Stepwise mutation of a nanobody against a DUF892 family protein

The nanobody covers one face of a helix in its target, a DUF892 family protein from Alphaproteobacteria, where glutamates lie among leucine and isoleucine side chains. All structures and outcomes described here come from computation, not from experiment.

Target sequence: MTDLEDRLERFETLTAECELITQLATDSTKREFYLKLAEQCRQLAVDLRQEIATKADATKTAATKAAA

Starting nanobody: QVQLQESGGGLVQAGGSLRLSCAASGRTSRINAMGWFRQAPGKEREFVATITLSLGATYYTDSVKGRFTISRDNAKNTVYLQMNSLKPDDTAVYYCAALRRLSIGIFEPEAYDYWGQGTQVTVSS

This is the structural model for those sequences.
């Protein structure tokens, strides 16, 4: 979980940086490149966020079962 | 906590050059941009330059474009401001600043989480 959470934060940071570059770019080719990169990084963060949630649910289920 | 330590300030004649350094220490893993602001007597602190630490994007205030260059050494958590063609109007206390969350607010002092104590730059005519 800590390793996955660390990777999630890195992708969130990279997404924010790409979005900043996109907002400030004056060249349309540069803007389009970083916009697409931001979308890819955002999707990776979404997928990782789902994986973290899935593993958290599995842990809670296992802990409840052990306590019973 | 993060500590920022500036160095390299001083007195220089107009047209001269100075290189400022800012070393970051402490809990630096979450710093995503570092930059420089300056404050002349009787004026508000103004944005000078910033660099993002992941992709290395640089931004400058208009009055320093072409004269100042910001750069970084991520291995040492240090940023530099190379100041060429200095003018008396560049006279100010220069502050290093570090920011955790990247946003369009990188041009505003309020967005920066950590500050150095400042180094004086004086440009004589």

Residues are numbered sequentially along each chain, not by an antibody scheme. At the start, Arg30 in the nanobody's first binding loop, CDR1, forms a salt bridge with target Glu9. CDR2 lies across target Leu14, Glu17, Ile21 and Leu24, while CDR3 meets Glu17, Leu20 and Leu24. Each variant is made from, and compared with, the best design so far, called the current lead.

The first variant changes nanobody asparagine 32 to serine and isoleucine 104 to threonine. Asn32 grazes target Thr13, and Ile104 rests on target Leu24. Predicted affinity is essentially unchanged, so the starting design remains the current lead. Ser32 stays peripheral, Thr104 meets target Gln23 instead, and nanobody Ser54 gains a backbone hydrogen bond to target Glu17. These gains and losses may cancel.

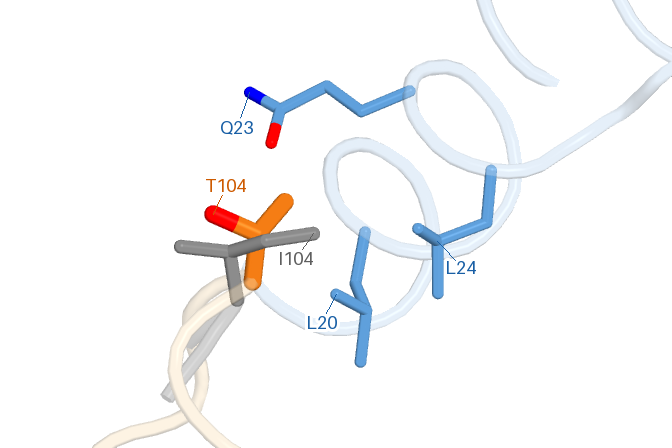
Isoleucine 104 to threonine, with the old side chain gray, the new one orange, and target Leu20, Gln23 and Leu24 blue. Each close-up shows one of several predicted models, with close polar atoms joined by dashes; the text goes by what most predictions agree on, which may be fewer bonds.

Tyrosine 59, a CDR2 residue lying against target Leu24, is mutated to tryptophan. Predicted affinity rises, and this variant becomes the current lead. Trp59 spans target Leu20, Ile21 and Leu24, so its larger ring probably covers this hydrophobic patch more fully. Elsewhere in the nanobody, Ser54 gains hydrogen bonds to target Glu17, and Leu102 reaches target Ala16.

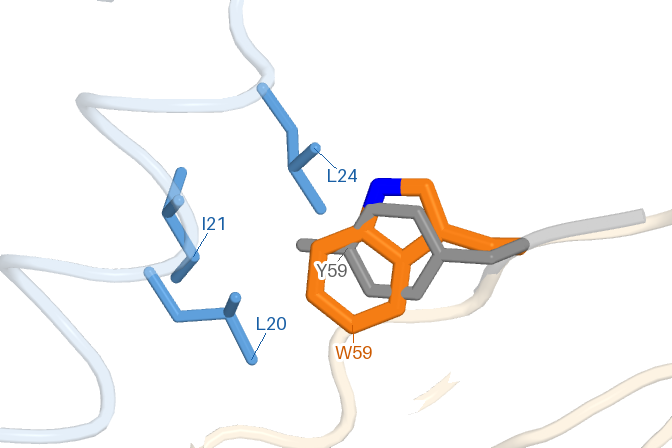
Tyrosine 59 to tryptophan, beside target Leu20, Ile21 and Leu24.

In CDR3, phenylalanine 107, which also contacts target Leu24, is changed to isoleucine. Predicted affinity falls, and Phe107 is retained. The nanobody can no longer be placed reliably, possibly because a shorter, branched side chain cannot fill the space of the ring.

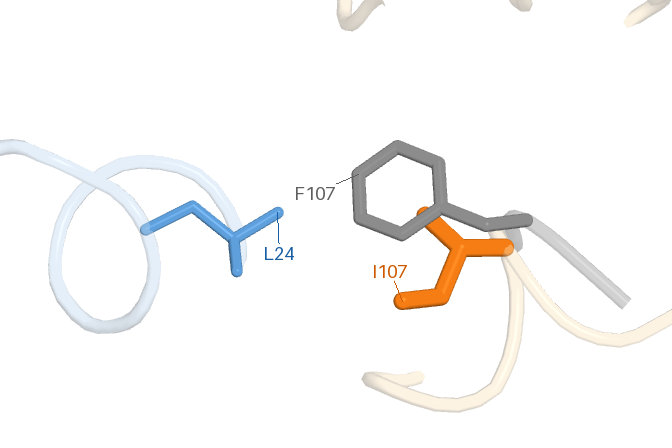
Phenylalanine 107 to isoleucine, with target Leu24.

Leucine 55 to isoleucine alters a CDR2 residue that sits against target Leu14 and Glu17 and makes a backbone hydrogen bond to the latter. Predicted affinity holds steady, and the mutation is not adopted. Ile55 keeps these contacts and adds target Ile21, but nanobody Arg30 loses its packing against target Glu9, perhaps offsetting the gain.

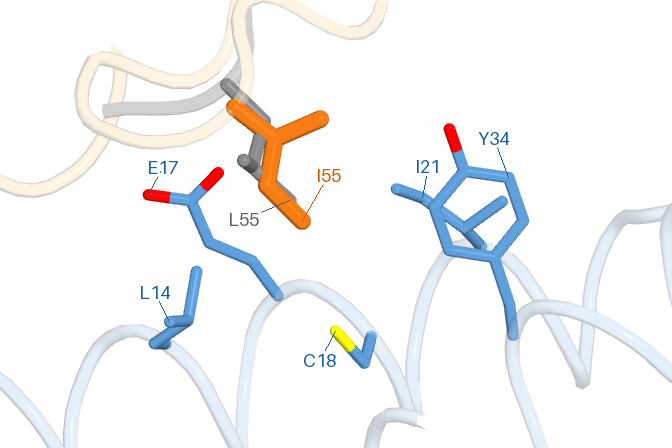
Leucine 55 to isoleucine, among target Leu14, Glu17, Cys18, Ile21 and Tyr34.

The neighbouring serine 54, hydrogen-bonded to target Glu17 through both backbone and side chain, is mutated to threonine. With no appreciable change in predicted affinity, the current lead stands. Threonine preserves the hydroxyl and both bonds, which may explain the tie. It also touches target Leu14, while nanobody Arg30 again loses its packing against target Glu9.

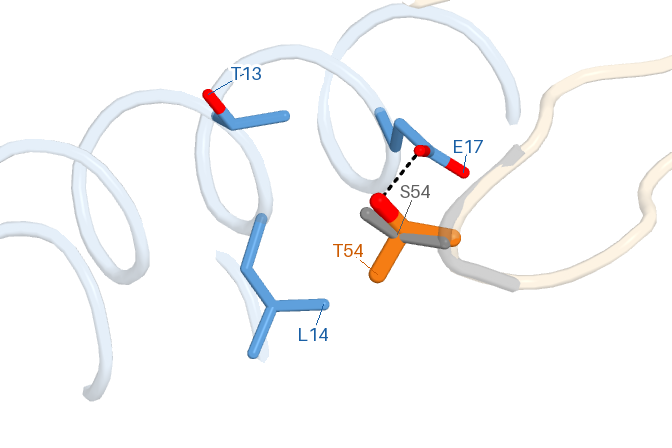
Serine 54 to threonine, near target Thr13, Leu14 and Glu17.

Another variant takes leucine 55 to tyrosine, at the contact with target Leu14 and Glu17. Predicted affinity falls, and the variant is set aside. Tyr55 keeps the old contacts and extends to target Cys18, Ile21, Tyr34 and Leu37. The contacts do not explain the loss, and they show that touching more of the target need not improve a design.

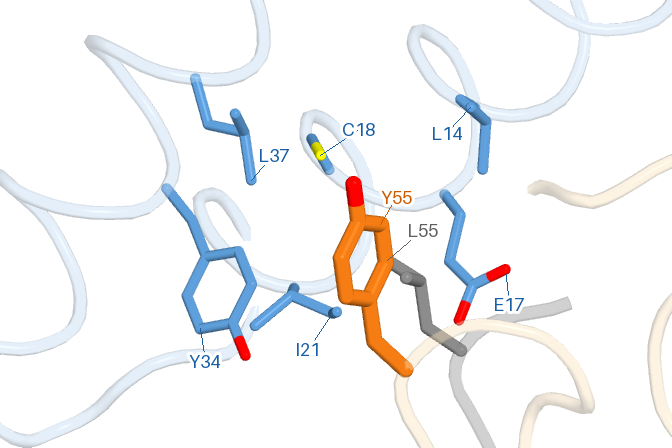
Leucine 55 to tyrosine, among target Leu14, Glu17, Cys18, Ile21, Tyr34 and Leu37.

Asparagine 32 to lysine is combined with leucine 55 to serine. Asn32 only brushes target Thr13 and Glu17, whereas Leu55 presses against target Leu14 and Glu17. Predicted affinity falls sharply, and neither mutation is kept. No dependable complex emerges. Losing the hydrophobic side chain at 55 is a plausible cause, but the lysine may also contribute.

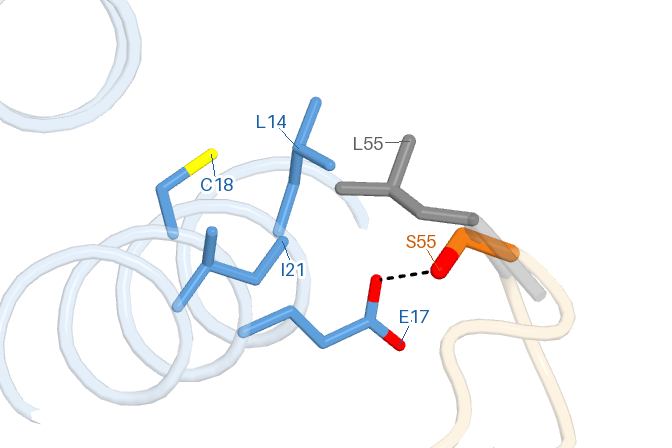
Leucine 55 to serine, with target Leu14, Glu17, Cys18 and Ile21.

The next pair is serine 54 to histidine and leucine 102 to tryptophan. Ser54 bonds to target Glu17, and Leu102 in CDR3 lies over target Ala16, Glu17 and Leu20. The pair lowers predicted affinity and is dropped. Both positions keep their partners, His54 adds target Thr13, and nanobody Leu55 gains contacts. However, nanobody Trp59 loses target Leu20 and nanobody Ile104 loses target Leu24, suggesting that added bulk disturbs the fit over the hydrophobic patch.

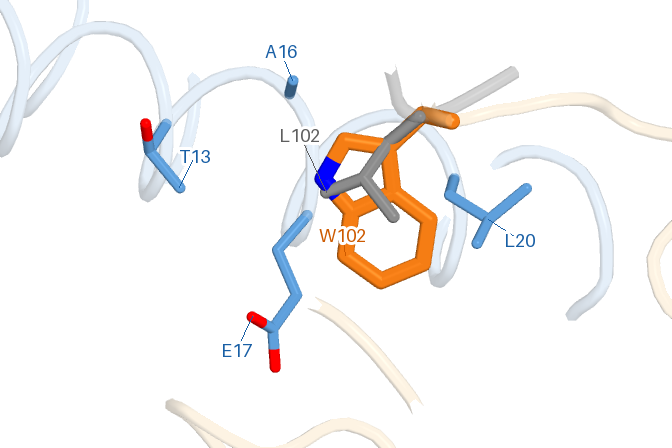
Leucine 102 to tryptophan, beside target Thr13, Ala16, Glu17 and Leu20.

Tryptophan 59, which covers target Leu20, Ile21 and Leu24, is changed to methionine. A large fall in predicted affinity follows, so Trp59 stays. The position of the nanobody becomes uncertain. Since methionine is also hydrophobic, the site seems to prefer a broad, rigid ring, which tyrosine supplies in part and tryptophan more fully.

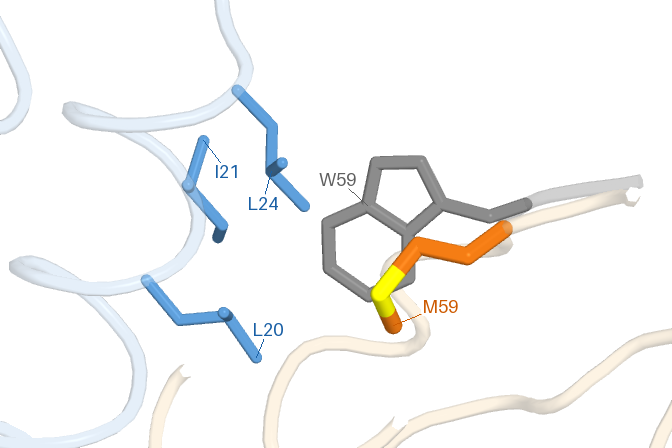
Tryptophan 59 to methionine, with target Leu20, Ile21 and Leu24.

Threonine 52 to glutamine comes together with phenylalanine 107 to tryptophan. Thr52 in CDR2 nestles against target Glu17 and hydrogen-bonds to it, while Phe107 meets target Leu24. Predicted affinity falls steeply, and both mutations are discarded. The model yields no trustworthy arrangement. Either larger side chain could crowd the interface, and their effects cannot be separated.

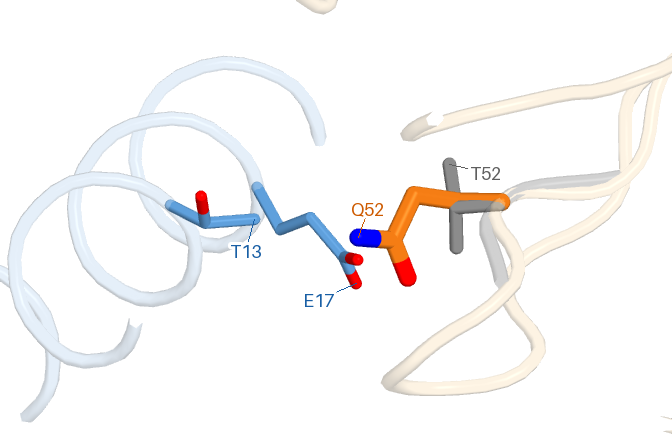
Threonine 52 to glutamine, overlaid on the earlier design's pose, with target Thr13 and Glu17.

Serine 54 to histidine is now made alone, replacing the hydroxyl that bonds to target Glu17. Predicted affinity stays level, leaving the current lead in place. His54 maintains both hydrogen bonds and touches target Thr13, and nanobody Leu55 adds target Cys18. The earlier loss with this histidine therefore probably involves Trp102, alone or in combination.

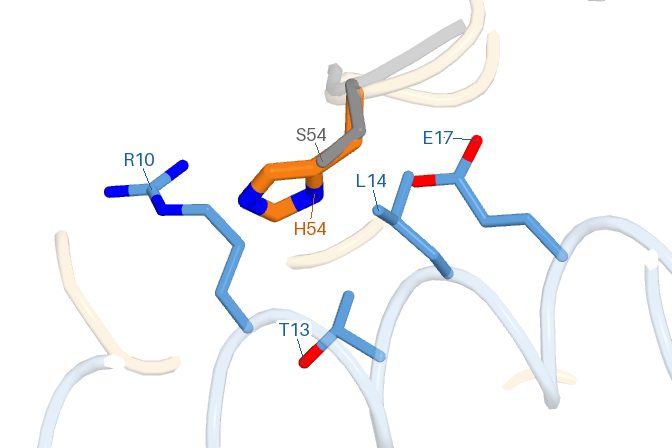
Serine 54 to histidine, near target Arg10, Thr13, Leu14 and Glu17.

Leucine 53 to tryptophan is paired with serine 54 to leucine. Leu53 scarcely reaches target Glu17, the hydrogen-bond partner of Ser54. Predicted affinity is about the same, and neither is carried forward. Trp53 remains marginal, while Leu54 keeps the backbone bond and trades the side-chain bond for packing against target Thr13 and Leu14. That side-chain bond thus appears replaceable.

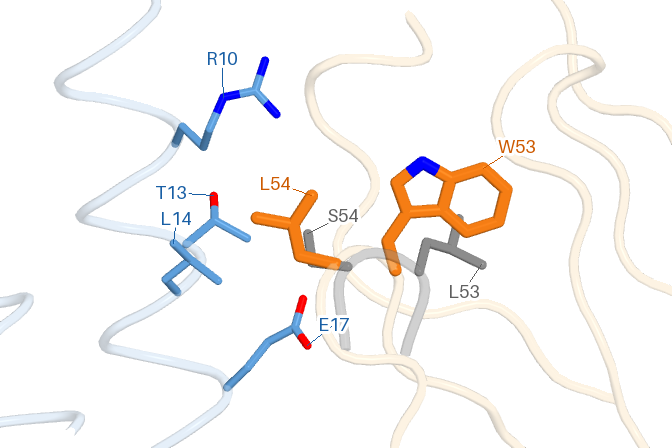
Serine 54 to leucine and leucine 53 to tryptophan, with target Arg10, Thr13, Leu14 and Glu17.

Serine 54 to asparagine puts an amide in place of the hydroxyl bonded to target Glu17. Predicted affinity hardly moves, and the current lead is unchanged. Asn54 still hydrogen-bonds to that glutamate, although the backbone bond is lost, again suggesting a tolerant position.

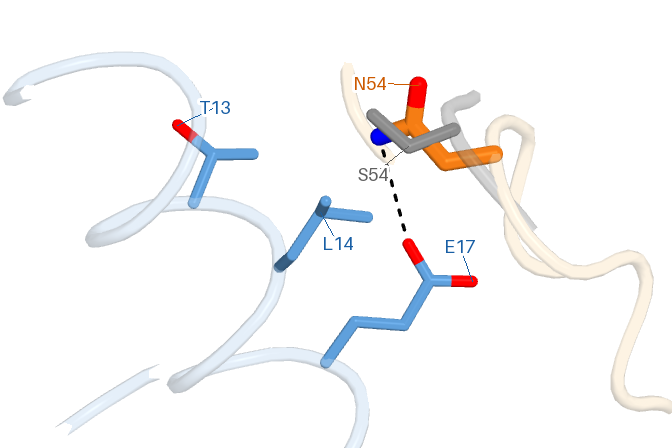
Serine 54 to asparagine, beside target Thr13, Leu14 and Glu17.

Threonine 52, packed against and bonded to target Glu17, is mutated to lysine. Predicted affinity falls by a wide margin, and Thr52 is kept. No reliable placement is found. Although lysine complements the charge of glutamate, it is probably too long for this close contact, a reading consistent with the glutamine variant.

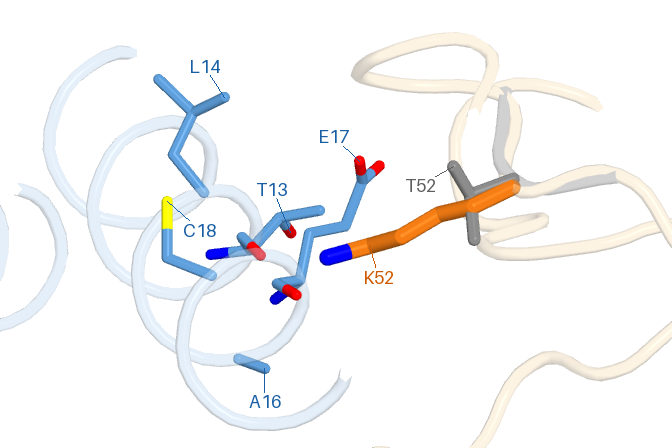
Threonine 52 to lysine, overlaid on the earlier design's pose, with target Thr13, Leu14, Ala16, Glu17 and Cys18.

Leucine 53 to arginine accompanies leucine 55 to isoleucine. Leu53 lies at the fringe of target Glu17, and Leu55 contacts target Leu14 and Glu17. Predicted affinity rises, and both mutations enter the current lead. Arg53 forms a salt bridge with target Glu9, Ile55 adds target Ile21 and Tyr34, and nanobody Ile104 picks up target Gln23. Because Ile55 alone makes little difference, the new charge pair is the likelier cause, though the two may cooperate.

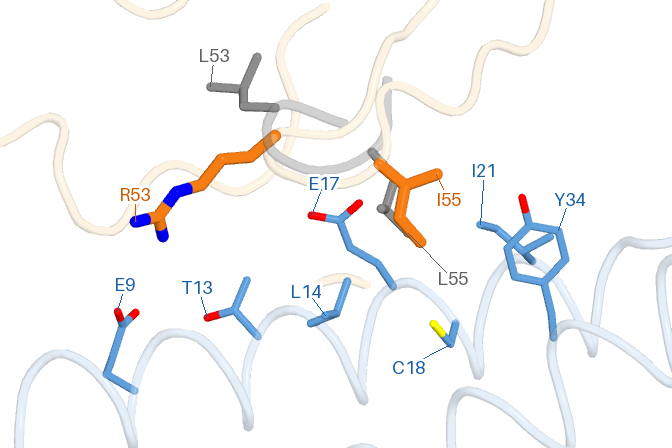
Leucine 55 to isoleucine and leucine 53 to arginine, with target residues including Glu9, Leu14, Glu17, Ile21 and Tyr34.

Arginine 53 to tyrosine and isoleucine 104 to leucine replace residues that meet target Glu9 and Gln23, respectively. Here predicted affinity falls, and the variant is not kept. Tyr53 only skims target Glu17, and Leu104 settles on target Leu24. Loss of the salt bridge is a likely reason, although an effect of Leu104 cannot be excluded.

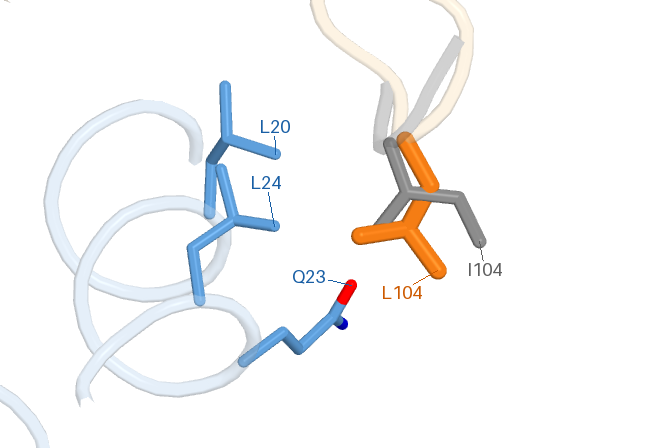
Isoleucine 104 to leucine, near target Leu20, Gln23 and Leu24.

Serine 54, still hydrogen-bonded to target Glu17, is changed to arginine. A rise in predicted affinity makes this variant the current lead. Arg54 retains the backbone bond, lies along target Arg10, Thr13, Leu14 and Glu17, and forms a salt bridge with target Glu9. No other residue tried here makes that bridge, which, with the added packing, apparently outweighs the nearby positive charge of target Arg10.

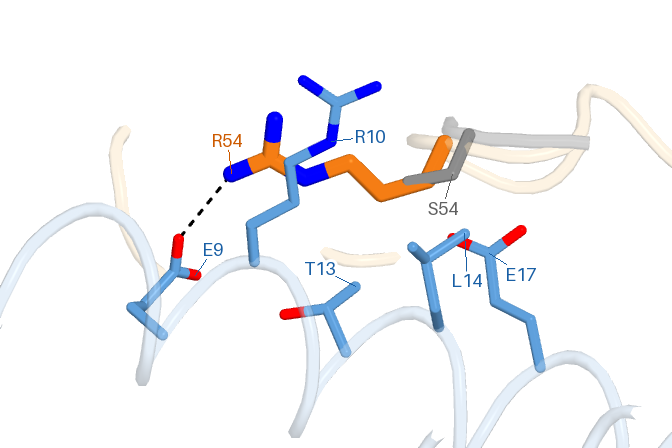
Serine 54 to arginine, with target Glu9, Arg10, Thr13, Leu14 and Glu17.

Threonine 52 to serine is joined by leucine 102 to asparagine. Thr52 bonds to target Glu17, and Leu102 covers target Ala16, Glu17 and Leu20. Predicted affinity falls sharply, so the current lead stands. Ser52 preserves the threonine's contacts, whereas Asn102 keeps only target Ala16 and gains a hydrogen bond to target Glu19. Nanobody Arg53 and Arg54 lose their bridges to target Glu9, which pairs with CDR1 Ser29 and Arg30 instead. Lost hydrophobic packing at 102 may shift the interface, but neither mutation is tested alone.

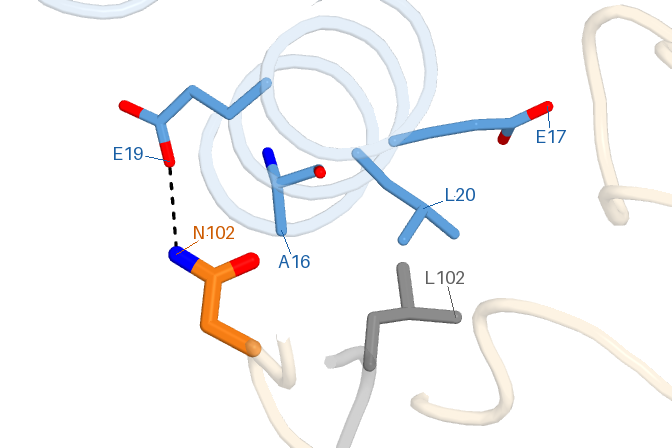
Leucine 102 to asparagine, beside target Ala16, Glu17, Glu19 and Leu20.

The best design overall combines leucine 53 to arginine, serine 54 to arginine, leucine 55 to isoleucine and tyrosine 59 to tryptophan. Its predicted affinity is far above that of the start, and its interface is modelled with confidence.

Final nanobody: QVQLQESGGGLVQAGGSLRLSCAASGRTSRINAMGWFRQAPGKEREFVATITRRIGATWYTDSVKGRFTISRDNAKNTVYLQMNSLKPDDTAVYYCAALRRLSIGIFEPEAYDYWGQGTQVTVSS

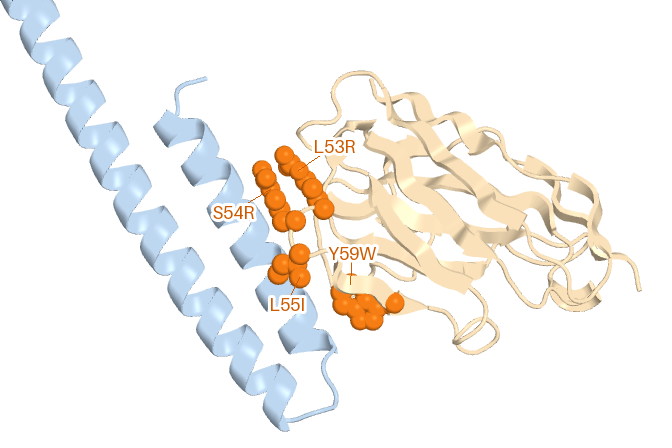
The whole final complex, with the target pale blue, the nanobody pale orange, and side chains that differ from the start as orange spheres.

The predictions favor a binder that matches three parts of the target helix. At target Glu9, they favor long, positively charged side chains, supplied by nanobody Arg53 and Arg54. At the central target Glu17, they favor a small hydroxyl-bearing residue, nanobody Thr52, backed by backbone hydrogen bonds from positions 53 to 55, with leucine or isoleucine at 55 against target Leu14. Over target Leu20, Ile21 and Leu24, they favor hydrophobic cover from the nanobody, with tryptophan at 59, leucine at 102 and phenylalanine at 107, assisted by Ala57 and Ile104.

The predictions argue against lysine at nanobody position 52, tyrosine at 55, and removing the aromatic ring at 59 or 107. Less directly, since the evidence comes from paired mutations, they also disfavor serine at 55, a bulky or polar residue at 102, and giving up the positive charge at 53.